Let's begin with the target: a PITH domain-containing protein from the fungus Serendipita, possibly shown here as a single domain of the full protein.

Target sequence: MSDHHGHGCHDEHRDGHSHSHETPLEDIPRETLWGIVDHQNVLAFNVTAQNNIIKPWEERNDETIFLESDADDQMMIRIPFTDASAKLLSILIKAGPGEQTPARVQLFVNEDSMDFDDVAGKQPAQEVEIPQSRDVCEFQLKPTKFASVRTLTVFVPEAQGAESCRLYYIGFTGSFVKISNQPIIAVYEASPRLADHKVTGIHEQLAKQQF

The binder is a small protein of 94 residues, and this is the parent sequence we start from.

Starting sequence: PRPYRFPLPPDARPVTAKFAPSRRGRLVLMGATARAAPAAAARDDGVRARRSPSGRLVYALTLPRRASGRVEIEHRPDELRVTYDDGTTETFPR

Folding the sequences together gives this model.
């Protein structure tokens, strides 16, 4: 008989789609956490334009929308989630091309005000090395580090040789729990609106030296 | 030079924004934080420049608390001009 298939269950796995097709993600529908990202408040630093690269999974290969670093090859992206605490299982990244690919990215959890001056003094929750690839790559995240994420900061410390780095897509897999359903009671209560309070601040000072 | 647009953080506190010279002849946003600690007591009438730990020349500007939304910053020879989402503008000498 054909005991060739002793690991026989593997024959179906090696069915043209198994090993040689372990290039991940190309043809597989995915449910991502796109819907709980607070897209209006995604903020990128050291970029040529503020483009939103947290795209729906179906748009992951759209290379017309990207982030590219500007002053050097470092980049930082602050990604808040709306009214939710996310449990992140993996991060999905498409980057490049070539030497514009980040060498690695560092992930920081729940840092609301991090910037390039702070990053050297802080330990990332995880660091992942990014391969040069034309495809979206998936990186598994440490479960204990990413169990309750309200804001994720993605930091690129360097490219793979180019003077800038470029990212096309970031996505997440996992689950989420709504944090609160309460209406916002003091919408920026600042509703003593900044305009009314400008008088006390820089604006008043500018007016005095105006002219 | 073209204004640089970016969203403000969604909190109600004043925002300190940091900028660096771009390779493309404008300012690029390097950071945006709410004022969490008392500003080091240093009151500034305009834009401060300093060297970051990585050696970048960085300008810091504390924007007043305006309504949420987006701001545009235009780098002009003697000033930064900030346009808020309600259309009002402020200028900060350099």
């Amino acid at each position: 008989m054909s005991d060739h298939h002793g690991h026989g269950c593997h024959d179906e796995h090696r069915d043209g789609h198994s090993h040689s097709h372990e290039t991940p993600l190309e043809d597989i529908p995915r449910e991502t956490l796109w819907g709980i990202v607070d897209h209006q408040n995604v903020l990128a630093f050291n970029v040529t334009a503020q483009n939103n690269i947290i795209k729906p999974w179906e748009e992951r290969n759209d290379e017309t929308i990207f982030l590219e670093s500007d002053a050097d090859d470092q980049m930082m992206i602050r990604i808040p989630f709306t009214d939710a605490s996310a449990k992140l299982l993996s991060i999905l990244i498409k980057a490049g091309p070539g030497e514009q690919t980040p060498a690695r990215v560092q992930l920081f959890v729940n840092e609301d005000s991090m910037d390039f001056d702070d990053v050297a003094g802080k330990q990332p929750a995880q660091e992942v090395e990014i391969p040069q690839s034309r495809d979206v790559c998936e990186f598994q995240l440490k479960p204990t580090k990413f169990a309750s994420v309200r804001t994720l900061t993605v930091f690129v410390p360097e490219a793979q040789g180019a003077e800038s780095c470029r990212l096309y897509y970031i996505g997440f897999t996992g689950s989420f729990v709504k944090i609160s359903n309460q209406p916002i009671i003091a919408v920026y209560e600042a509703s003593p609106r900044l305009a009314d309070h400008k008088v006390t601040g820089i604006h008043e000072q500018l007016a005095k030296q105006q002219f | 030079p073209r204004p640089y647009r970016f969203p403000l953080p969604p909190d109600a506190r004043p925002v300190t924004a940091k900028f660096a010279p771009s390779r493309r002849g404008r300012l690029v946003l390097m950071g945006a934080t709410a004022r969490a600690a008392p500003a080091a007591a240093a009151r500034d009438d305009g834009v401060r420049a300093r060297r970051s730990p990585s050696g970048r020349l960085v300008y810091a500007l504390t924007l007043p608390r305006r309504a949420s939304g987006r701001v545009e910053i235009e780098h002009r020879p003697d000033e930064l001009r900030v346009t808020y989402d309600d259309g009002t503008t402020e200028t900060f000498p350099r």

Whether a variant binds better or worse is, throughout, a computer's estimate from predicted interfaces, and so are the structures; nothing here has been tested at the bench.

Picture the starting design as modelled. Its third strand runs alongside a target strand. Leu29 pairs backbone to backbone with the target's Asn46, and its side chain rests on target Leu43 and Phe45. On either side, Val28 covers Asn46, Val47 and Asp70, while Met30 covers Asn46 and Phe116. Further along, the backbone of Ala32 hydrogen-bonds to the target's Arg78, and Thr33 sits against Ser113.

Around that greasy core, the target is strikingly acidic, and the binder answers with positive charge. Lys18 pairs with Asp115 and Asp117, Arg23 with Glu163, Arg24 with Asp70, and Arg56 with Asp72. The side chain of Arg26 reaches the backbone of Thr48.

Each variant is compared with the parent sequence of the moment, and its substitutions are carried forward only if it ranks higher. Try to guess each result before I give it.

## Variant 1: Lys18 and Arg50

We put glutamine in place of Lys18 and proline in place of Arg50. Lys18, on strand 2, forms salt bridges with the target's Asp115 and Asp117. Arg50, on strand 4, has no lasting contact.

The variant is inferior by the score, so the parent sequence stays. The model gives no trustworthy placement for the new side chains. Glutamine carries no charge, so losing the attraction to two aspartates may be part of the cost, though the proline could also contribute.

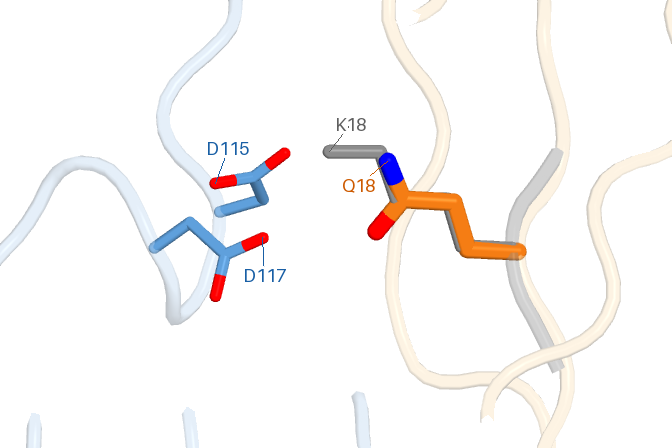
Glutamine (orange) in place of Lys18 (gray), near target Asp115 and Asp117 (blue). Only one of the repeated predictions is pictured each time, with dashes for its possible hydrogen bonds; a bond that most other predictions lack is treated as absent in the text.

## Variant 2: Met30 and Arg66

Here valine stands in place of Met30 and tyrosine in place of Arg66. Met30 lies in the central strand, against the target's Asn46 and Phe116. Arg66 is in a loop, away from any steady contact.

This one is predicted to bind much more weakly, and the parent sequence is kept. Again, the new contacts can't be read with confidence. Valine is shorter than methionine and may fill less of the space beside Phe116, but the pair doesn't tell us which substitution matters.

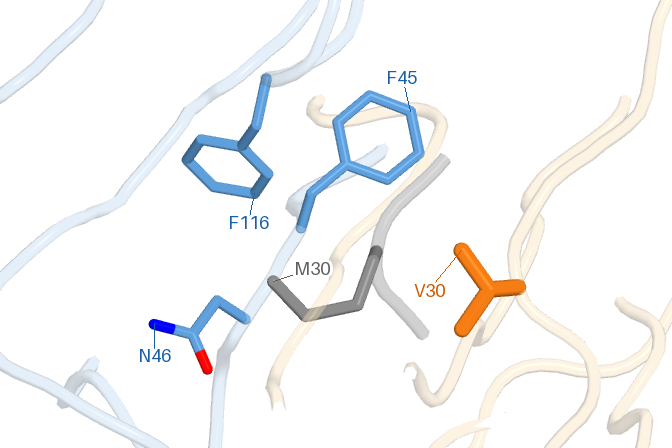
Valine in place of Met30, laid onto the earlier design's pose, with target Phe45, Asn46 and Phe116.

## Variant 3: Ala12 and Arg26

Now serine replaces Ala12, and leucine comes in place of Arg26. Ala12 is a loop residue with no settled partner on the target. Arg26, on strand 3, uses its side chain to hydrogen-bond to the backbone of the target's Thr48.

By the score the variant is far inferior, and neither substitution is retained. The interface is too uncertain to list new contacts. Leucine's side chain can't hydrogen-bond, which is a likely part of the loss, with the serine's share unknown.

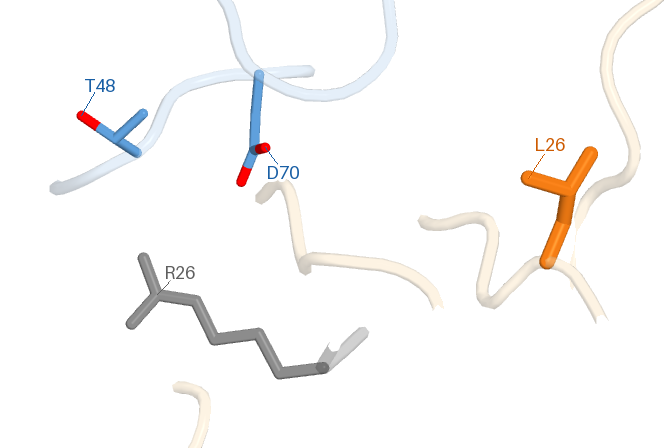
Leucine in place of Arg26, laid onto the earlier design's pose, with target Thr48 and Asp70.

## Variant 4: Tyr4 and Arg66

Next come aspartate in place of Tyr4 and asparagine in place of Arg66. Tyr4, on strand 1, only grazes the target's Val47 and Gln50. Arg66 still has no steady partner.

The prediction is weaker binding, so we return to the parent sequence. No reliable contacts emerge for either newcomer. One plausible reason is that the aspartate gives up an aromatic ring and adds negative charge facing an already acidic target.

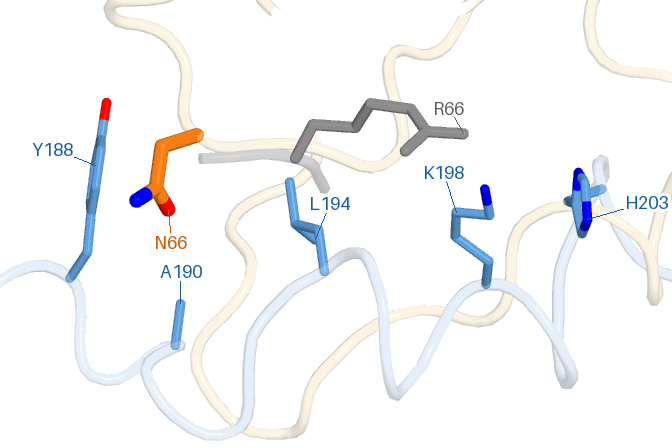
Asparagine in place of Arg66, laid onto the earlier design's pose, with target Tyr188, Ala190, Leu194, Lys198 and His203.

## Variant 5: Pro93

A single substitution this time: asparagine in place of Pro93, near the end of the last strand. The proline makes no steady contact with the target.

The score is essentially unchanged, and the parent sequence remains. The binder's modelled position shifts, but asparagine finds no lasting contact either. That fits a residue outside the working interface.

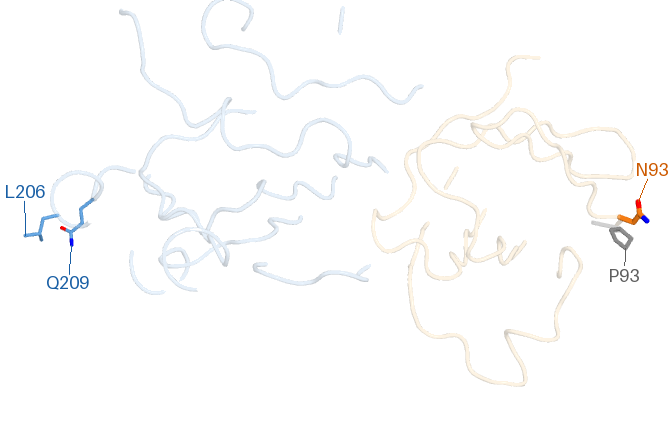
Asparagine in place of Pro93, with target Leu206 and Gln209.

## Variant 6: Asp11 and Gly31

We try asparagine in place of Asp11 and serine in place of Gly31. Asp11 sits in a loop without a settled contact. Gly31 is in the central strand, just brushing the target's Phe45 and Asp115.

The variant is inferior by the score and is set aside. Its contacts can't be trusted in detail. Serine is bigger than glycine, and a tightly paired strand may have little room for it, but Asp11 changed as well.

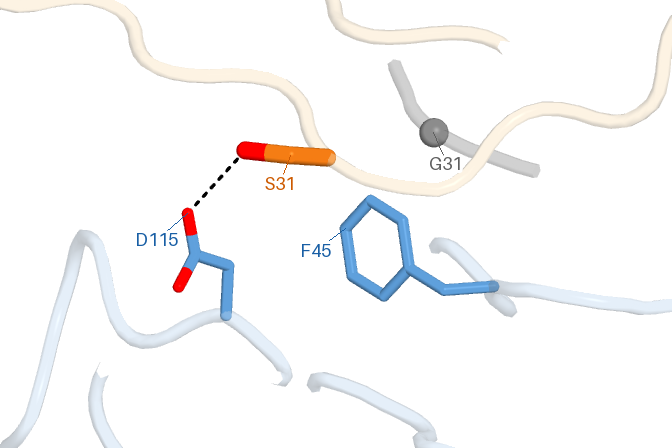
Serine in place of Gly31, with target Phe45 and Asp115.

## Variant 7: Ser22 and Arg56

Arginine goes in place of Ser22, and methionine in place of Arg56. Ser22 lightly touches the target's Asp70. Arg56, on strand 5, has a salt bridge to Asp72 and a hydrogen bond to Gln74.

Predicted binding is far weaker, and the parent sequence holds. The model doesn't settle on a dependable arrangement. Methionine has no charge to offer Asp72, a likely cost, and the extra arginine at position 22 evidently doesn't make up for it.

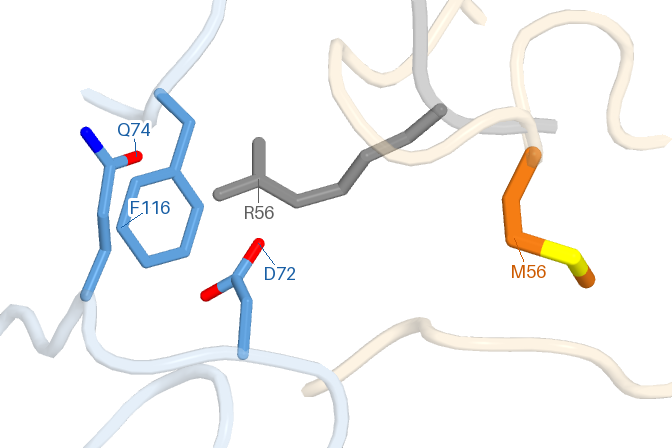
Methionine in place of Arg56, laid onto the earlier design's pose, with target Asp72, Gln74 and Phe116.

## Variant 8: Ser68

Phenylalanine comes in place of Ser68, alone. This loop serine has no steady contact with the target.

The result is inferior by the score, and serine stays. With only one substitution, the drop belongs to phenylalanine. The contacts don't say why, since the old residue had none and the new one can't be placed reliably.

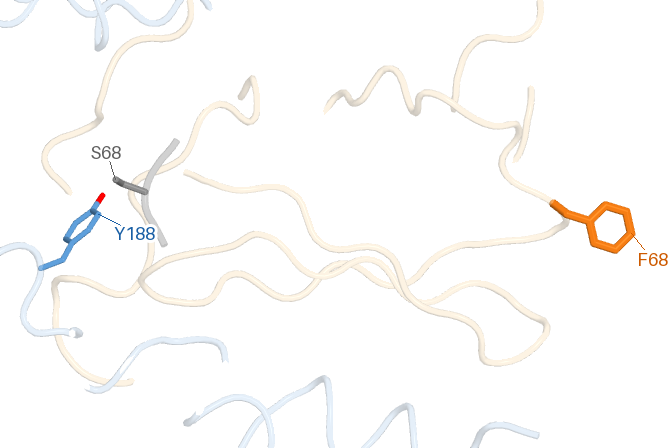
Phenylalanine in place of Ser68, laid onto the earlier design's pose, with target Tyr188.

## Variant 9: Leu29 and Phe92

Two tyrosines arrive, one in place of Leu29 and one in place of Phe92. Leu29 is the residue that pairs with Asn46 and rests on Leu43 and Phe45. Phe92, on the last strand, has no settled target contact.

This variant is predicted to bind more weakly, so both originals return. The new interface isn't resolved with confidence. Tyrosine is larger and more polar than leucine, and may suit the greasy spot between Leu43 and Phe45 less well, though Phe92 could share the blame.

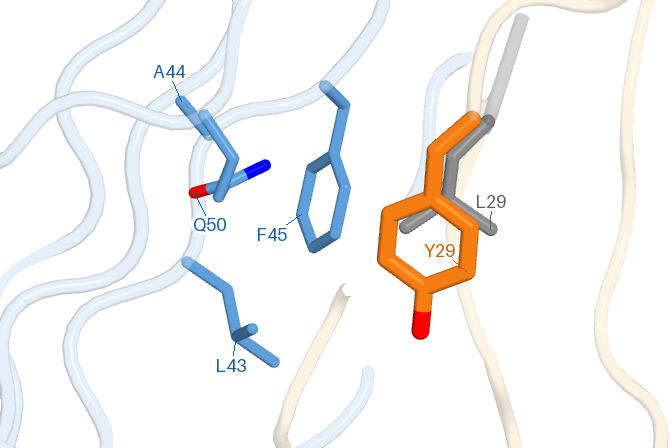
Tyrosine in place of Leu29, with target Leu43, Ala44, Phe45 and Gln50.

## Variant 10: Val28 and Thr88

Histidine takes the place of Val28, and glutamate that of Thr88. Val28 lies against the target's Asn46, Val47 and Asp70. Thr88 has no steady contact.

By the score, the variant is far inferior and goes no further. We get no dependable view of the new side chains. Histidine is bulkier and more polar than valine, a probable mismatch beside Val47, but the added glutamate keeps us from being sure.

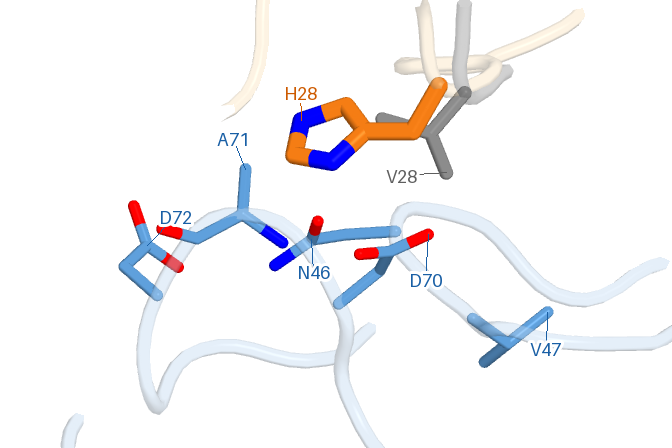
Histidine in place of Val28, laid onto the earlier design's pose, with target Asn46, Val47, Asp70, Ala71 and Asp72.

## Variant 11: Ser22 and Arg65

Ser22 changes again, now to histidine, with isoleucine in place of Arg65. The serine has its light touch on Asp70; Arg65, in a loop, has no lasting partner.

The outcome is a large predicted loss of binding, and the parent sequence continues. No firm contacts can be described. Both larger residues tried at position 22 came in poor variants, so space may be tight there, but each had a companion.

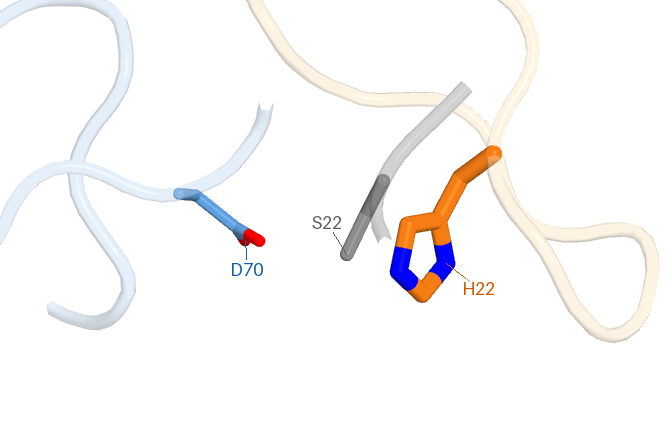
Histidine in place of Ser22, laid onto the earlier design's pose, with target Asp70.

## Variant 12: Lys18 and Met30

Arginine comes in place of Lys18, and alanine in place of Met30. The lysine pairs with Asp115 and Asp117, and the methionine covers Asn46 and Phe116.

The variant is far inferior by the score, and the parent sequence is unchanged. Its contacts remain unclear. Arginine keeps the positive charge, so the shrinkage from methionine to alanine is the more natural suspect, though it isn't isolated.

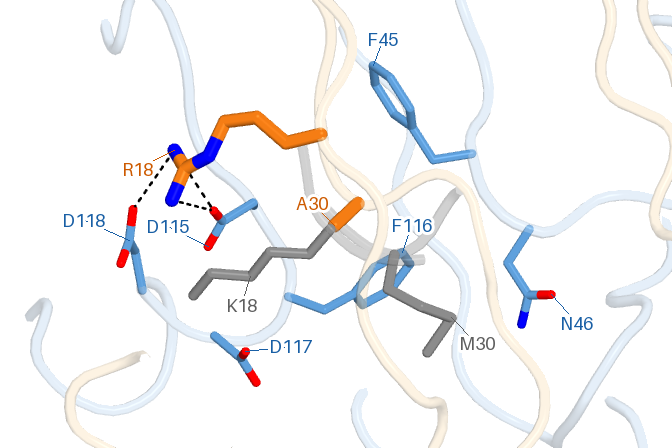
Alanine in place of Met30 and arginine in place of Lys18, with target Phe45, Asn46, Asp115, Phe116, Asp117 and Asp118.

## Variant 13: Arg24 and Pro53

Two histidines come in, replacing Arg24 and Pro53. Arg24 lies on the target's Thr48 and bridges to Asp70. Pro53 leans on Asp117.

The score hardly moves, so the parent sequence is kept. This time the contacts are readable: the histidines only skim Asp70 and Asp117. The pose shifts, and Arg23 gains a backbone hydrogen bond to Asp70, which may offset what Arg24 gives up.

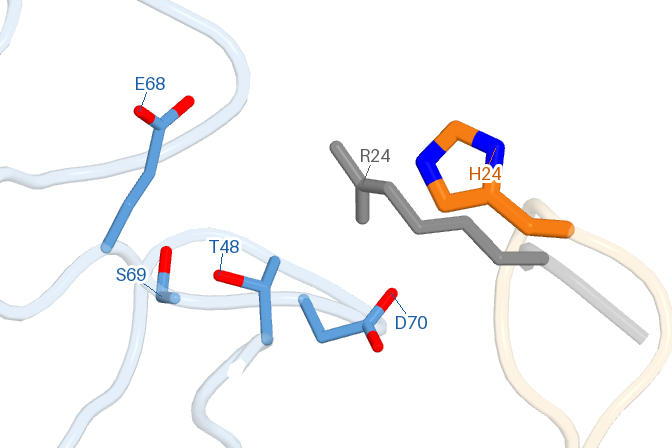
Histidine in place of Arg24, with target Thr48, Glu68, Ser69 and Asp70.

## Variant 14: Ser54

Arginine stands in place of Ser54, with nothing else changed. The serine is in a loop and has no steady contact.

The variant is superior by the score and becomes the new parent sequence. Arg54 forms salt bridges with the target's Asp72 and Asp73 and lies against Gln74. A positive charge beside two aspartates is the likely reason. The pose also moves: Phe6 now meets Leu43, Pro7 trades Leu43 for Asn41, Arg23 gains a backbone hydrogen bond to Asp70, and Pro53 leaves Asp117.

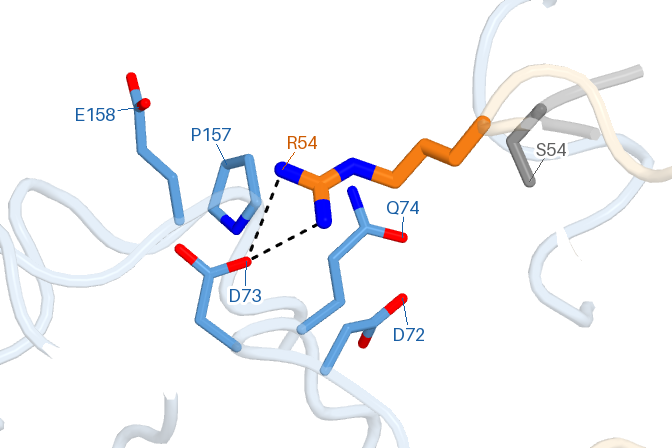
Arginine in place of Ser54, with target Asp72, Asp73, Gln74, Pro157 and Glu158.

## Variant 15: Arg65 and Arg70

Working from the Arg54 parent, we put alanine in place of Arg65 and tryptophan in place of Arg70. Arg65 has no steady contact, while Arg70 now hydrogen-bonds to the target's Asn41.

Predicted binding is tighter, and both substitutions join the parent sequence. Oddly, neither new residue has a steady target contact. The pose shifts, Pro7 moves from Asn41 to Gln50, Phe6 leaves Leu43, and Arg35 loses a salt bridge with Asp118. These contacts don't explain the gain, and we can't divide it between the two.

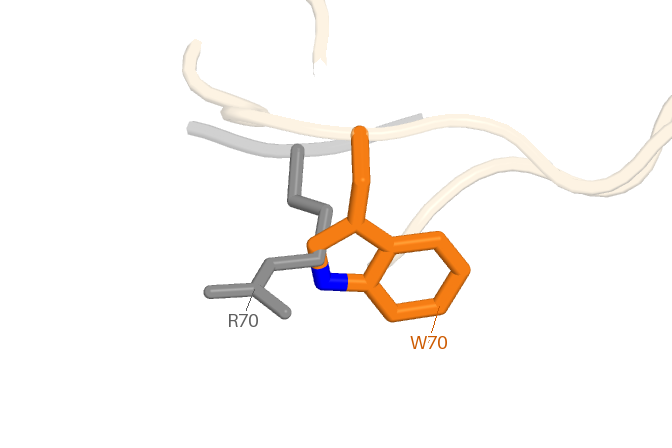
Tryptophan in place of Arg70, with the old binder laid onto the new pose and no target residue close enough to draw.

## Variant 16: Asp44 and Arg50

Threonine goes in place of Asp44 and tyrosine in place of Arg50. Asp44 is in a loop with no settled contact. Arg50 barely reaches the target's Asp117.

The variant is superior by the score, so both substitutions are carried forward. Tyr50 now rests on Asp117 and hydrogen-bonds to it, whereas Thr44 finds no partner. Elsewhere, Pro7 leaves Gln50 and Arg24 leaves Thr48. Tyrosine's ring and polar hydroxyl plausibly help, but Asp44 changed too.

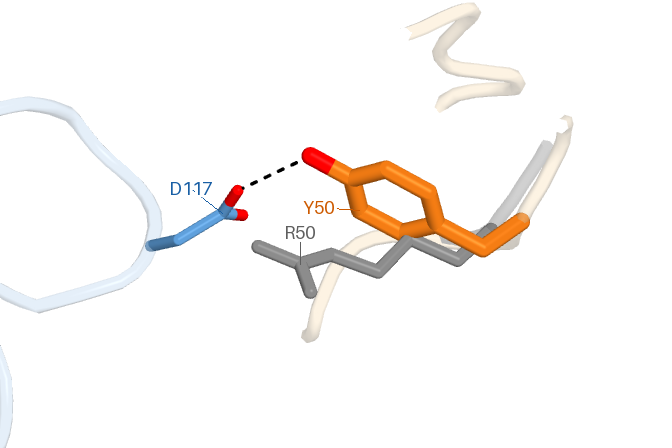
Tyrosine in place of Arg50, with the old binder laid onto the new pose, near target Asp117.

## Variant 17: Tyr4 and Val15

Phenylalanine comes in place of Tyr4 and leucine in place of Val15. Tyr4 has only a faint contact with the target's Gln50, and Val15, on strand 2, has none that lasts.

This variant is predicted to bind more weakly, and the parent sequence stands. Neither new side chain holds on to the target, even as Arg24 regains Thr48. Phenylalanine lacks tyrosine's hydroxyl, which may matter near Gln50, but Val15 may be involved as well.

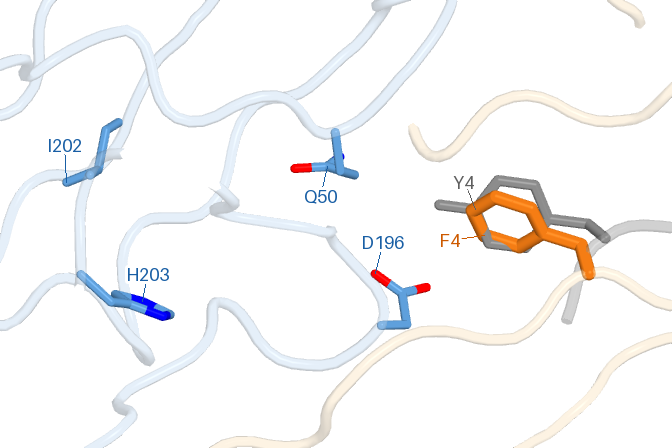
Phenylalanine in place of Tyr4, with target Gln50, Asp196, Ile202 and His203.

## Variant 18: Arg13 and Asp45

Threonine replaces Arg13, and proline replaces Asp45. Both originals are loop residues without steady target contacts.

The variant is inferior by the score, and neither substitution is kept. The pose shifts, yet the new residues touch nothing lasting. The contacts give no explanation.

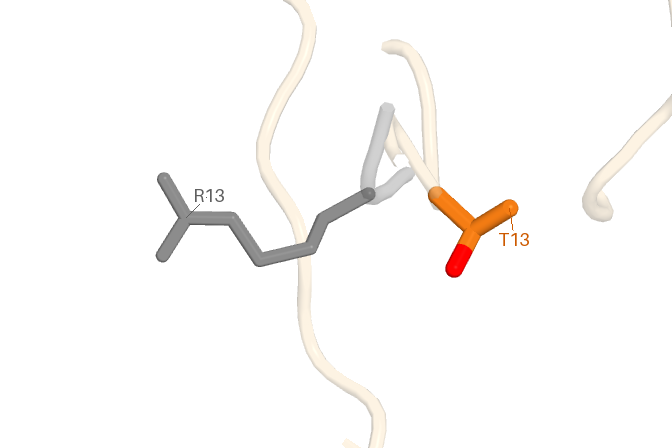
Threonine in place of Arg13, with the old binder laid onto the new pose and no target residue close enough to draw.

## Where we end up

The best design is the parent sequence from variant 16, carrying Arg54, Ala65, Trp70, Thr44 and Tyr50. It is predicted to bind far more tightly than the starting design; whether it binds at all is unknown.

Final sequence: PRPYRFPLPPDARPVTAKFAPSRRGRLVLMGATARAAPAAAARTDGVRAYRSPRGRLVYALTLPARASGWVEIEHRPDELRVTYDDGTTETFPR

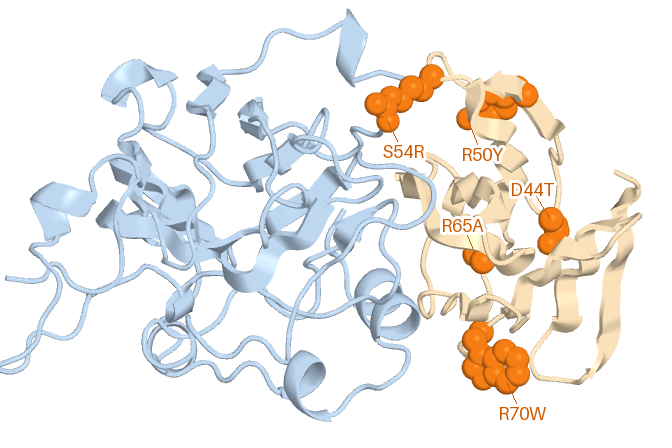
The whole final complex, with the target in pale blue, the binder in pale orange, and the side chains that differ from the start as orange spheres.

## What this target wants from a binder

The predictions favor a strand that pairs with the target around Asn46, with fitted greasy side chains. Valine at 28, leucine at 29 and methionine at 30 are all still there at the end. Polar or larger replacements at 28 and 29, and shorter ones at 30, appear only in losing variants, always with a companion substitution. Glycine at 31 also looks worth keeping, with the same doubt.

Around that strand, the predictions favor positive charge facing acid: Lys18 toward Asp115 and Asp117, Arg23 toward Glu163, and Arg56 toward Asp72. Arg54, which meets Asp72 and Asp73, is the clearest lesson, because it was tested alone. Position 24 seems more forgiving, since histidine there, alongside another histidine at 53, left the score about level.

Charge isn't the only answer to an aspartate. Tyr50 meets Asp117 with a ring and a hydrogen bond, in a variant that improved.

As for what to avoid, the predictions speak against removing charge at 18 or 56, enlarging Ser22, or losing the hydrogen-bonding side chain of Arg26, though every one of those tests was paired. Phenylalanine at 68 was tested alone and did hurt. So a residue without a visible contact isn't automatically free to change: some such substitutions cost, some coincide with gains, and the contacts don't always tell us why.